The antibody Fv in this study covered a patch on a gammaproteobacterial glycosyl transferase made up of short strands, their adjoining loops and one face of a helix. Aromatic side chains lay there among charged ones and exposed backbone.

Target sequence: MKIFTTVGTTSFDLLIKSVDEFAATNKDNDFIFQIANGQFHPRNGCYFRFENDIVHYYEWADVVITHAGAGTIYKLLEQRKKVIIVPNLVRIDKHQRDIAQYMCDHHYSLVLWDLSSLSSIMKDIEKFSPAVYKKTPFFRSDEIVNFINNIR

Starting antibody: VH: QVQLVQSGAEVKKPGASVKVSCKASGYTDTNYRDNWVRQATGQGLEWMGGMNPETGNPGYAQKFQGRVTMTTNTAISTAYMELSSLRSEDTAVYYCVRISKDLGSDNPDPTVYPWGQGTLVTVSS VL: QSVLTQPPSASGTPGQRVTISCSGSSSKNFLFFVSWYQQLPGTAPKLLIYSNTRRSSGVPDRFSGSKSGTSASLAIGGLQSEDEADYYCAALDFTGKFRLVFGGGTRLTVL

Modelled complex:
Amino acid sequence: MKIFTTVGTTSFDLLIKSVDEFAATNKDNDFIFQIANGQFHPRNGCYFRFENDIVHYYEWADVVITHAGAGTIYKLLEQRKKVIIVPNLVRIDKHQRDIAQYMCDHHYSLVLWDLSSLSSIMKDIEKFSPAVYKKTPFFRSDEIVNFINNIR
Amino acid sequence: QVQLVQSGAEVKKPGASVKVSCKASGYTDTNYRDNWVRQATGQGLEWMGGMNPETGNPGYAQKFQGRVTMTTNTAISTAYMELSSLRSEDTAVYYCVRISKDLGSDNPDPTVYPWGQGTLVTVSS
Amino acid sequence: QSVLTQPPSASGTPGQRVTISCSGSSSKNFLFFVSWYQQLPGTAPKLLIYSNTRRSSGVPDRFSGSKSGTSASLAIGGLQSEDEADYYCAALDFTGKFRLVFGGGTRLTVL
Repeated sequence: MKIFTTVGTTSFDLLIKSVDEFAATNKDNDFIFQIANGQFHPRNGCYFRFENDIVHYYEWADVVITHAGAGTIYKLLEQRKKVIIVPNLVRIDKHQRDIAQYMCDHHYSLVLWDLSSLSSIMKDIEKFSPAVYKKTPFFRSDEIVNFINNIR
Repeated sequence: QVQLVQSGAEVKKPGASVKVSCKASGYTDTNYRDNWVRQATGQGLEWMGGMNPETGNPGYAQKFQGRVTMTTNTAISTAYMELSSLRSEDTAVYYCVRISKDLGSDNPDPTVYPWGQGTLVTVSS
Repeated sequence: QSVLTQPPSASGTPGQRVTISCSGSSSKNFLFFVSWYQQLPGTAPKLLIYSNTRRSSGVPDRFSGSKSGTSASLAIGGLQSEDEADYYCAALDFTGKFRLVFGGGTRLTVL
């Protein structure tokens, strides 16, 4: 599988390190990382910090690993991309947790609640068939409205 | 600035093996992949394979699978390419090339895609 | 396996602008980080352009690179007689085990 791990613009070195350790023992996969200002440099894949045109990495990837709350998640779900959502494990935000739980409950994505489960979820994602993402009729935040407008 | 210095020219008989070395000098780390490229006289550039010195993982072009071995001794900053069962069509200049794992645009030019000077390998009876 | 296609030859007169194309063989192949090399007769290849558009140190501003989709171009403005050389594109290909793929080369003649 081709695996793109992105932290967006805010570093998350613990995630990058966990995925890099998985990559060390799963050499049949290809890994690219967006690390932002992170200090950990992956050894088992290529990496970059910031990119204006990230669409190429989404198109390259079979699986995207990303933290919750990113506008990226909505764009990837519209494309039916296989996504593993990683909630912010350092700062627990009930809104981010609720978003991740919603995506998991509706079978849009898998969620990595604990980094120790990475190997297990990587097996699950291989067979995962994401449901078609449907627009909610619910009142929308500016982020949700912007995401929907940008995917058309 | 990284400089790649390769071992000297070699003359080999068909069926023999050759091992070309590529030593890095200057600032060095392991944040790169070593690549090997060859060029026969009057021909284009041909990728042979690459090696990640941090992990020890090689990747070979299908044409060379089973005949090529790429290794690294990180203690002396030296990459090696060994080609076995030599034929006359293996006569070429062999180059080592480093490619950074950091895909970012911030890398200085001398550390992005440095090439060795080349090693002429001649295979003749 | 990915293939990069270049015209086998190109020509121009001094002062002209010449463009050399490089294209991928498949719409599903995303070629990352195109580079361009100049090779003078009897010498090793010299890096001109890396990361699609960035000039290597010491390369004149008249050399420029661009990329669009599965195609890339090297432009040489203000053509000079010393620009007569072979030019190769290369790309990083992540289809499979990460590969460096070369085009077949373009022989530039300065008339």

All structures, and all verdicts on whether binding rose, fell or held, came from computation rather than measurement. Antibody residues carry H: or L: for the heavy or light chain and are numbered sequentially along each; unprefixed residues belong to the target. Each round was built on the baseline, the best design so far, and its replacements were kept only if they improved on it.

The first round combined L:L31I, L:T95G and L:G96S. L:Leu31 and L:Thr95 had no steady target contact, and L:Gly96 only grazed Asp30. Predicted affinity was higher, and all three entered the baseline. L:Ile31 now packed against Tyr57 and Trp60, while the other two made no lasting contact. A branched hydrophobic side chain plausibly suited that aromatic helix face, although the credit could not be divided.

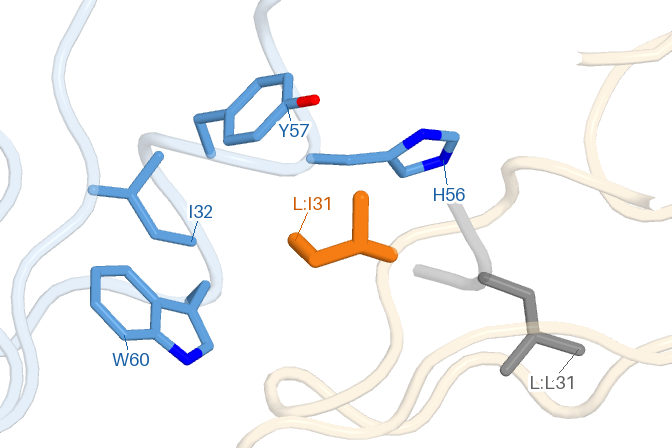
L:L31I beside Ile32, His56, Tyr57 and Trp60, with the old side chain gray, the new one orange and target residues blue. Here and below, any dashes link polar atoms that lie close in one sampled model; the text counts only contacts that most of the models share.

Next came H:L103A in CDR-H3, where the leucine rested on Cys46 and formed a backbone-to-backbone hydrogen bond with Tyr47. Predicted affinity was far lower, and the complex could not be modelled with confidence. Alanine can make the same backbone bond, so the leucine's nonpolar bulk was probably what held this segment in place.

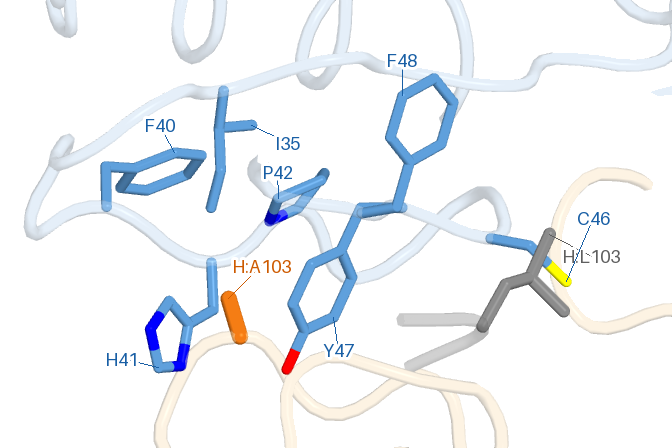
H:L103A near Cys46, Tyr47 and Phe48.

Round three tested L:N29D, L:F30L and L:K97F. L:Asn29 hydrogen-bonded to Lys2, L:Phe30 brushed His56, and L:Lys97 hydrogen-bonded to the Lys27 backbone. Together they gave much lower predicted affinity. L:Asp29 formed a salt bridge with Lys2 and L:Leu30 still brushed His56, but L:Phe97 found no partner and H:Asn57 lost its packing on Lys27. Releasing Lys27 may have cost more than the new charge pair returned.

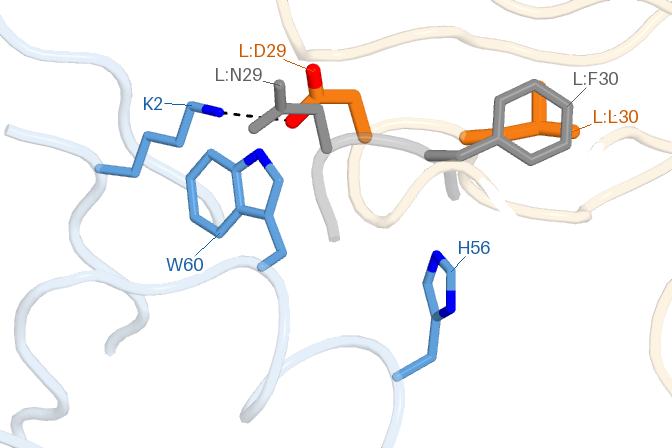
L:F30L and L:N29D with Lys2, His56 and Trp60.

H:K101L replaced a lysine that hydrogen-bonded to the Arg43 backbone and paired its own backbone with Tyr47. The result was lower predicted affinity. Leucine kept the pairing and packed on Arg43 and Tyr47, but the bond to Arg43 disappeared, as did one from H:Asn31 to Tyr47. Despite a new backbone bond from L:Phe94 to Trp60, nonpolar contact seemed a poor substitute for lysine's hydrogen-bond donor.

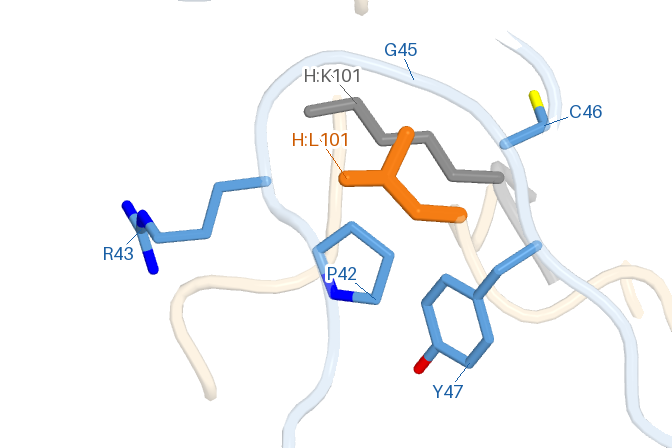
H:K101L among Arg43, Gly45, Cys46 and Tyr47.

In CDR-H2, H:E54Y changed a glutamate lying against Arg43. Predicted affinity came out lower. The tyrosine made no steady contact, though the L:Phe94 bond to Trp60 appeared again. An acid was probably the better neighbor for the positively charged arginine.

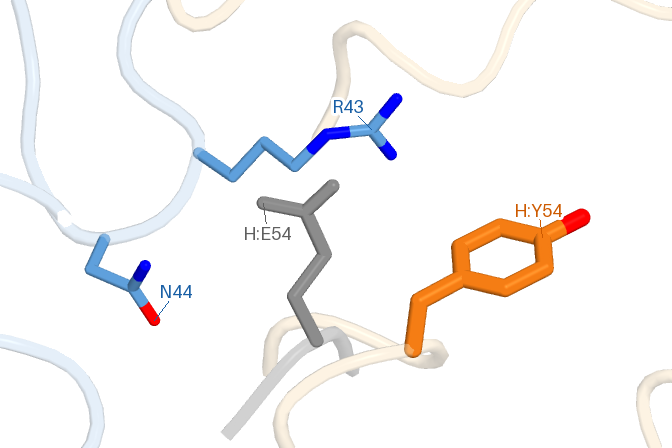
H:E54Y next to Arg43 and Asn44.

Round six brought together H:N31T, H:G104N and L:F33M. H:Asn31 packed on and hydrogen-bonded to Tyr47, H:Gly104 skimmed Tyr47 and Phe48, and L:Phe33 leaned on Tyr57. This variant had lower predicted affinity. All three new residues touched the target only lightly, with H:Asn104 extending toward Arg49 and Phe50. H:Leu103 gained packing on Tyr47, but exchanging two firm contacts for glancing ones likely outweighed that.

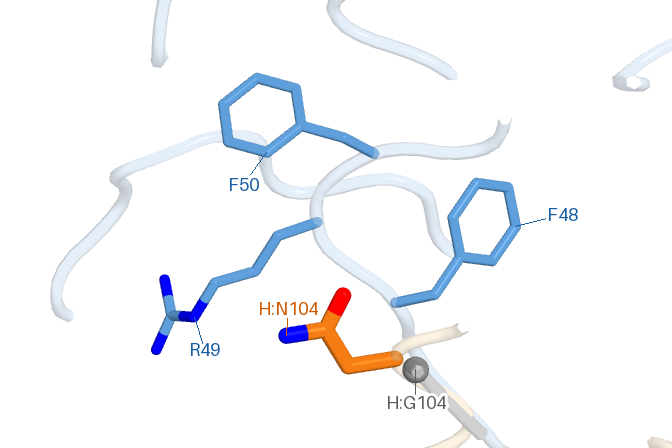
H:G104N alongside Phe48, Arg49 and Phe50.

H:D102K, L:K28Y and L:F33I followed, at positions that packed on Tyr47, Glu59 and Tyr57, respectively. Predicted affinity was far lower. None of the new side chains held a contact, and the pose shifted, gaining bonds from L:Ser96 to Asp30 but losing contacts with Tyr47 and Lys27. Placing a lysine near Arg49 and removing one near Glu59 may both have been electrostatically unfavorable.

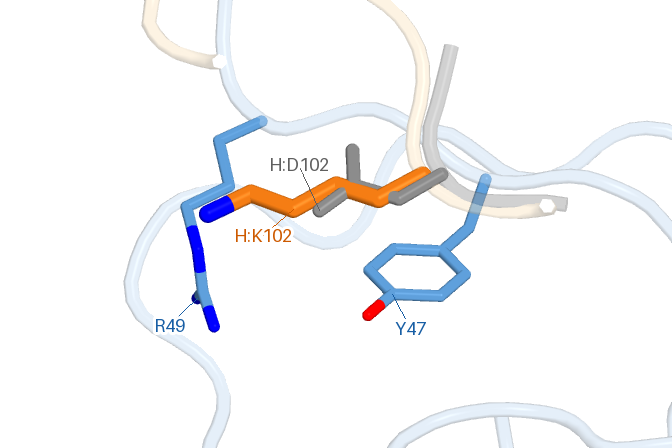
H:D102K with Tyr47 and Arg49.

Round eight made the single replacement H:D106P, at an aspartate just within reach of Arg49. It left predicted affinity lower. Proline had no steady partner, and packing was lost from H:Glu54 to Arg43 and from H:Asn57 to Lys27. Its ring may have constrained CDR-H3, though the local contacts did not explain these remote losses.

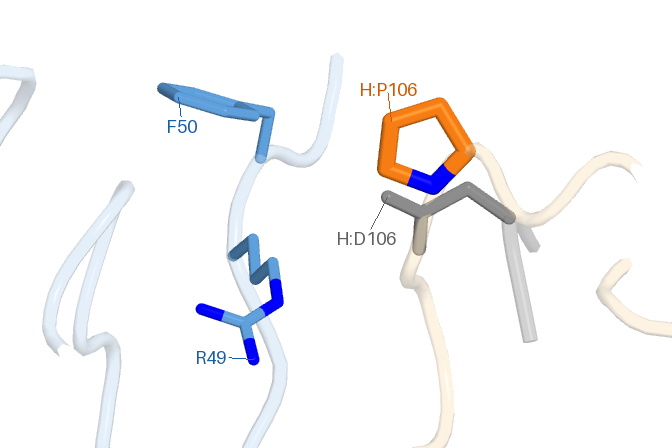
H:D106P near Arg49 and Phe50.

The ninth round joined H:K101Y, H:L103V and L:F33N. Both heavy-chain residues paired with the Tyr47 backbone, H:Lys101 also bonding to Arg43 and H:Leu103 covering Cys46, while L:Phe33 contacted Tyr57. Much lower predicted affinity followed, with no reliable pose. Removing the lysine and shortening the leucine echoed earlier losses, but no single cause could be isolated.

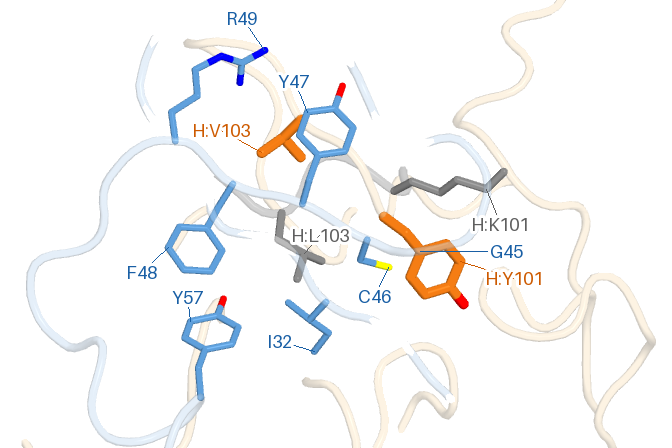
H:L103V and H:K101Y near Gly45, Cys46, Tyr47 and Phe48.

H:G104D put a side chain on the glycine that skimmed Tyr47 and Phe48. Predicted affinity was far higher, and the variant became the baseline. H:Asp104 packed on Phe48 and Arg49, hydrogen-bonded to the backbones of Arg49 and Phe50, and formed a salt bridge with Arg49. The pose shifted: H:Leu103 gained Tyr47, L:Phe33 gained Phe48 and L:Phe94 bonded to Trp60, while two Lys27 contacts and that of L:Phe98 with Cys46 were lost. A carboxylate can both accept backbone hydrogen bonds and pair with arginine, which probably explained the gain. The similarly shaped but neutral asparagine, tried with other replacements, had only grazed this site.

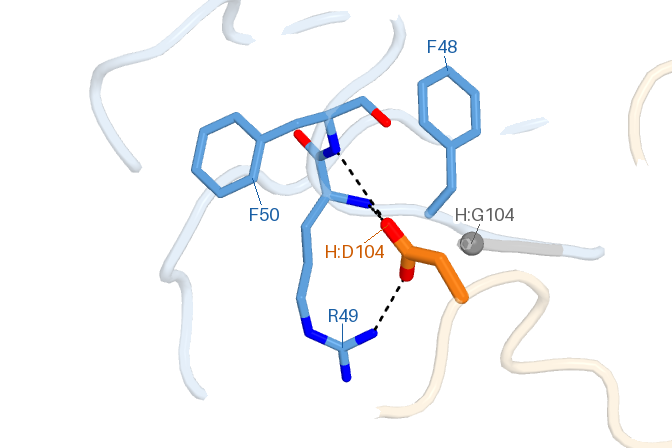
H:G104D with Phe48, Arg49 and Phe50.

Round eleven introduced H:K101M, H:L103M and H:S105D. By then H:Lys101 and H:Leu103 together covered Gly45 through Phe48, the lysine still bonding to Arg43, and H:Ser105 grazed Arg49. Predicted affinity was much lower. Both methionines kept the Tyr47 backbone pairing but packed only on Cys46, and H:Asp105 merely brushed Phe50. H:Asp102 lost a salt bridge to Arg49, and H:Asp104 lost part of its hold. Added light-chain contacts with His56 and Ile32 apparently could not offset a loosened CDR-H3.

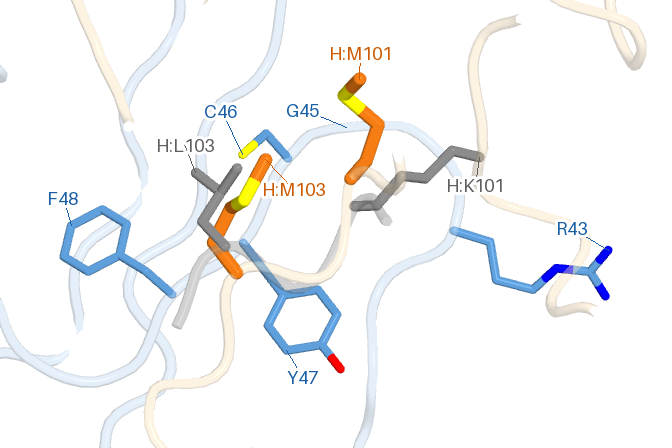
H:K101M and H:L103M beside Arg43, Cys46, Tyr47 and Phe48.

On the light chain, L:F32L, L:G95S and L:F98N came next. L:Phe32 lay on His56 and Tyr57, L:Gly95 grazed Trp60, and L:Phe98 contacted Asp30, Ile32 and Trp60. The combination had far lower predicted affinity and yielded no dependable structure. Losing two rings probably stripped too much hydrophobic packing from this side.

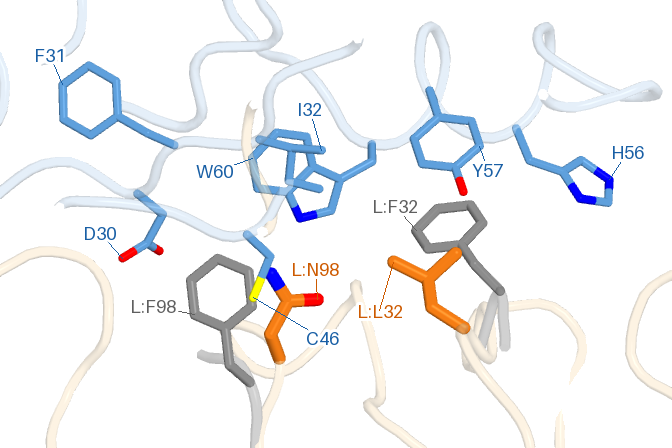
L:F98N and L:F32L near Ile32, His56, Tyr57 and Trp60.

Round thirteen comprised H:N31R, L:F94V and L:K97R. H:Asn31 bonded to the Pro42 backbone and packed on Arg43, L:Phe94 engaged Ile32 and Trp60, and L:Lys97 formed a salt bridge with Asp30. Predicted affinity was far lower, and the pose was uncertain. Arginine might have been repelled by Arg43, or valine too small to cover Ile32 and Trp60.

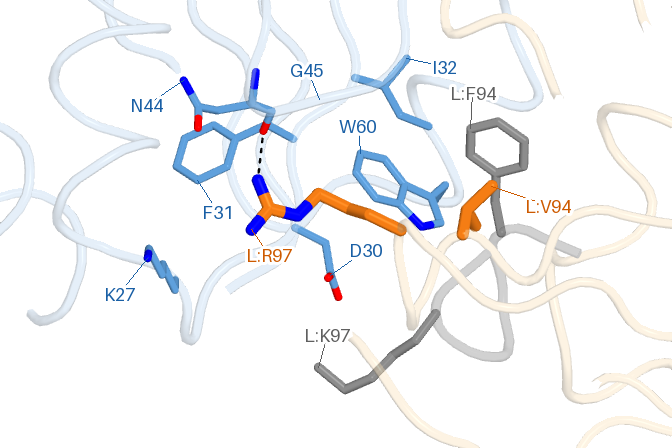
L:F94V and L:K97R with Asp30, Ile32 and Trp60.

H:D102H altered an aspartate that packed on Tyr47 and formed a salt bridge with Arg49. Alone, it made predicted affinity much lower, leaving no trustworthy pose. Like the lysine tried here earlier, histidine lacks a negative charge, suggesting that the acid mattered.

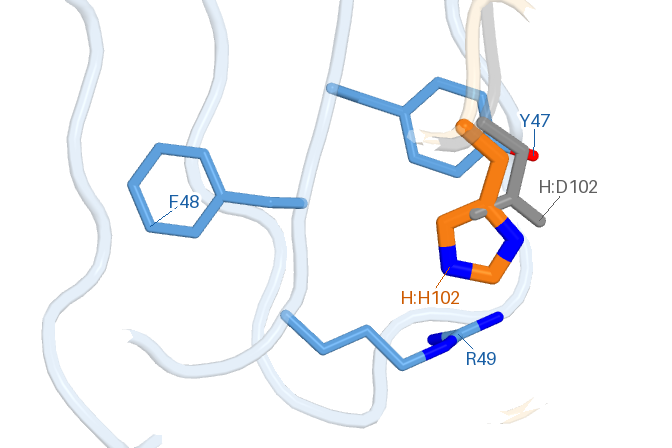
H:D102H near Tyr47, Phe48 and Arg49.

L:F98Y added a hydroxyl to the ring set against Asp30, Ile32 and Trp60. Predicted affinity was far lower. The tyrosine packed on Cys46 instead, and although L:Phe32 gained Trp60, the L:Phe94 bond to Trp60 and the L:Lys97 salt bridge were lost. The site seemingly had no room for a polar tip.

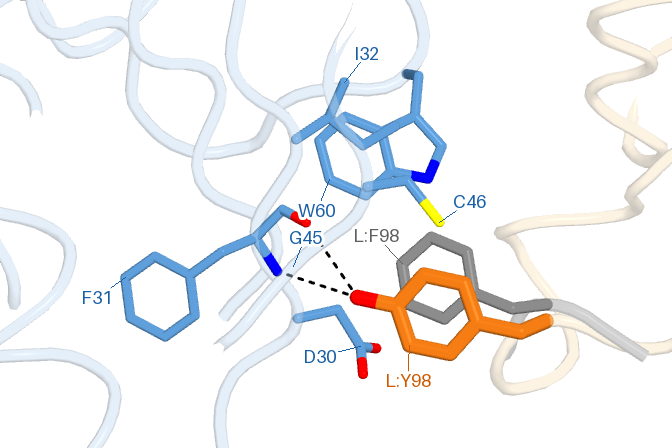
L:F98Y among Asp30, Ile32, Cys46 and Trp60.

The best design was the round ten baseline, carrying L:L31I, L:T95G, L:G96S and H:G104D. Its interface was confidently modelled, and its predicted affinity was far higher than the starting antibody's.

Final antibody: VH: QVQLVQSGAEVKKPGASVKVSCKASGYTDTNYRDNWVRQATGQGLEWMGGMNPETGNPGYAQKFQGRVTMTTNTAISTAYMELSSLRSEDTAVYYCVRISKDLDSDNPDPTVYPWGQGTLVTVSS VL: QSVLTQPPSASGTPGQRVTISCSGSSSKNFIFFVSWYQQLPGTAPKLLIYSNTRRSSGVPDRFSGSKSGTSASLAIGGLQSEDEADYYCAALDFGSKFRLVFGGGTRLTVL

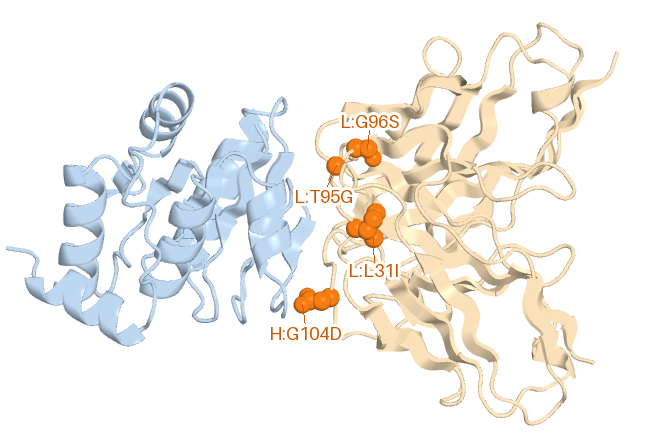
The whole final complex, with the target pale blue, the antibody pale orange and side chains differing from the start as orange spheres.

The predictions favored a CDR-H3 paired with the Tyr47 backbone, with lysine at H:101 reaching the Arg43 backbone, leucine at H:103 covering Cys46 to Phe48, and aspartates at H:102 and H:104 engaging Arg49. On the light chain, they favored phenylalanine at L:98 against Ile32 and Trp60. Evidence from combined replacements also supported phenylalanines at L:32, L:33 and L:94 on the surrounding hydrophobic surface, and lysine at L:97 opposite Asp30. The changes to avoid were shortening H:Leu103, removing the donor at H:101, replacing the acids near Arg43 and Arg49, and shrinking the contact rings or making them polar.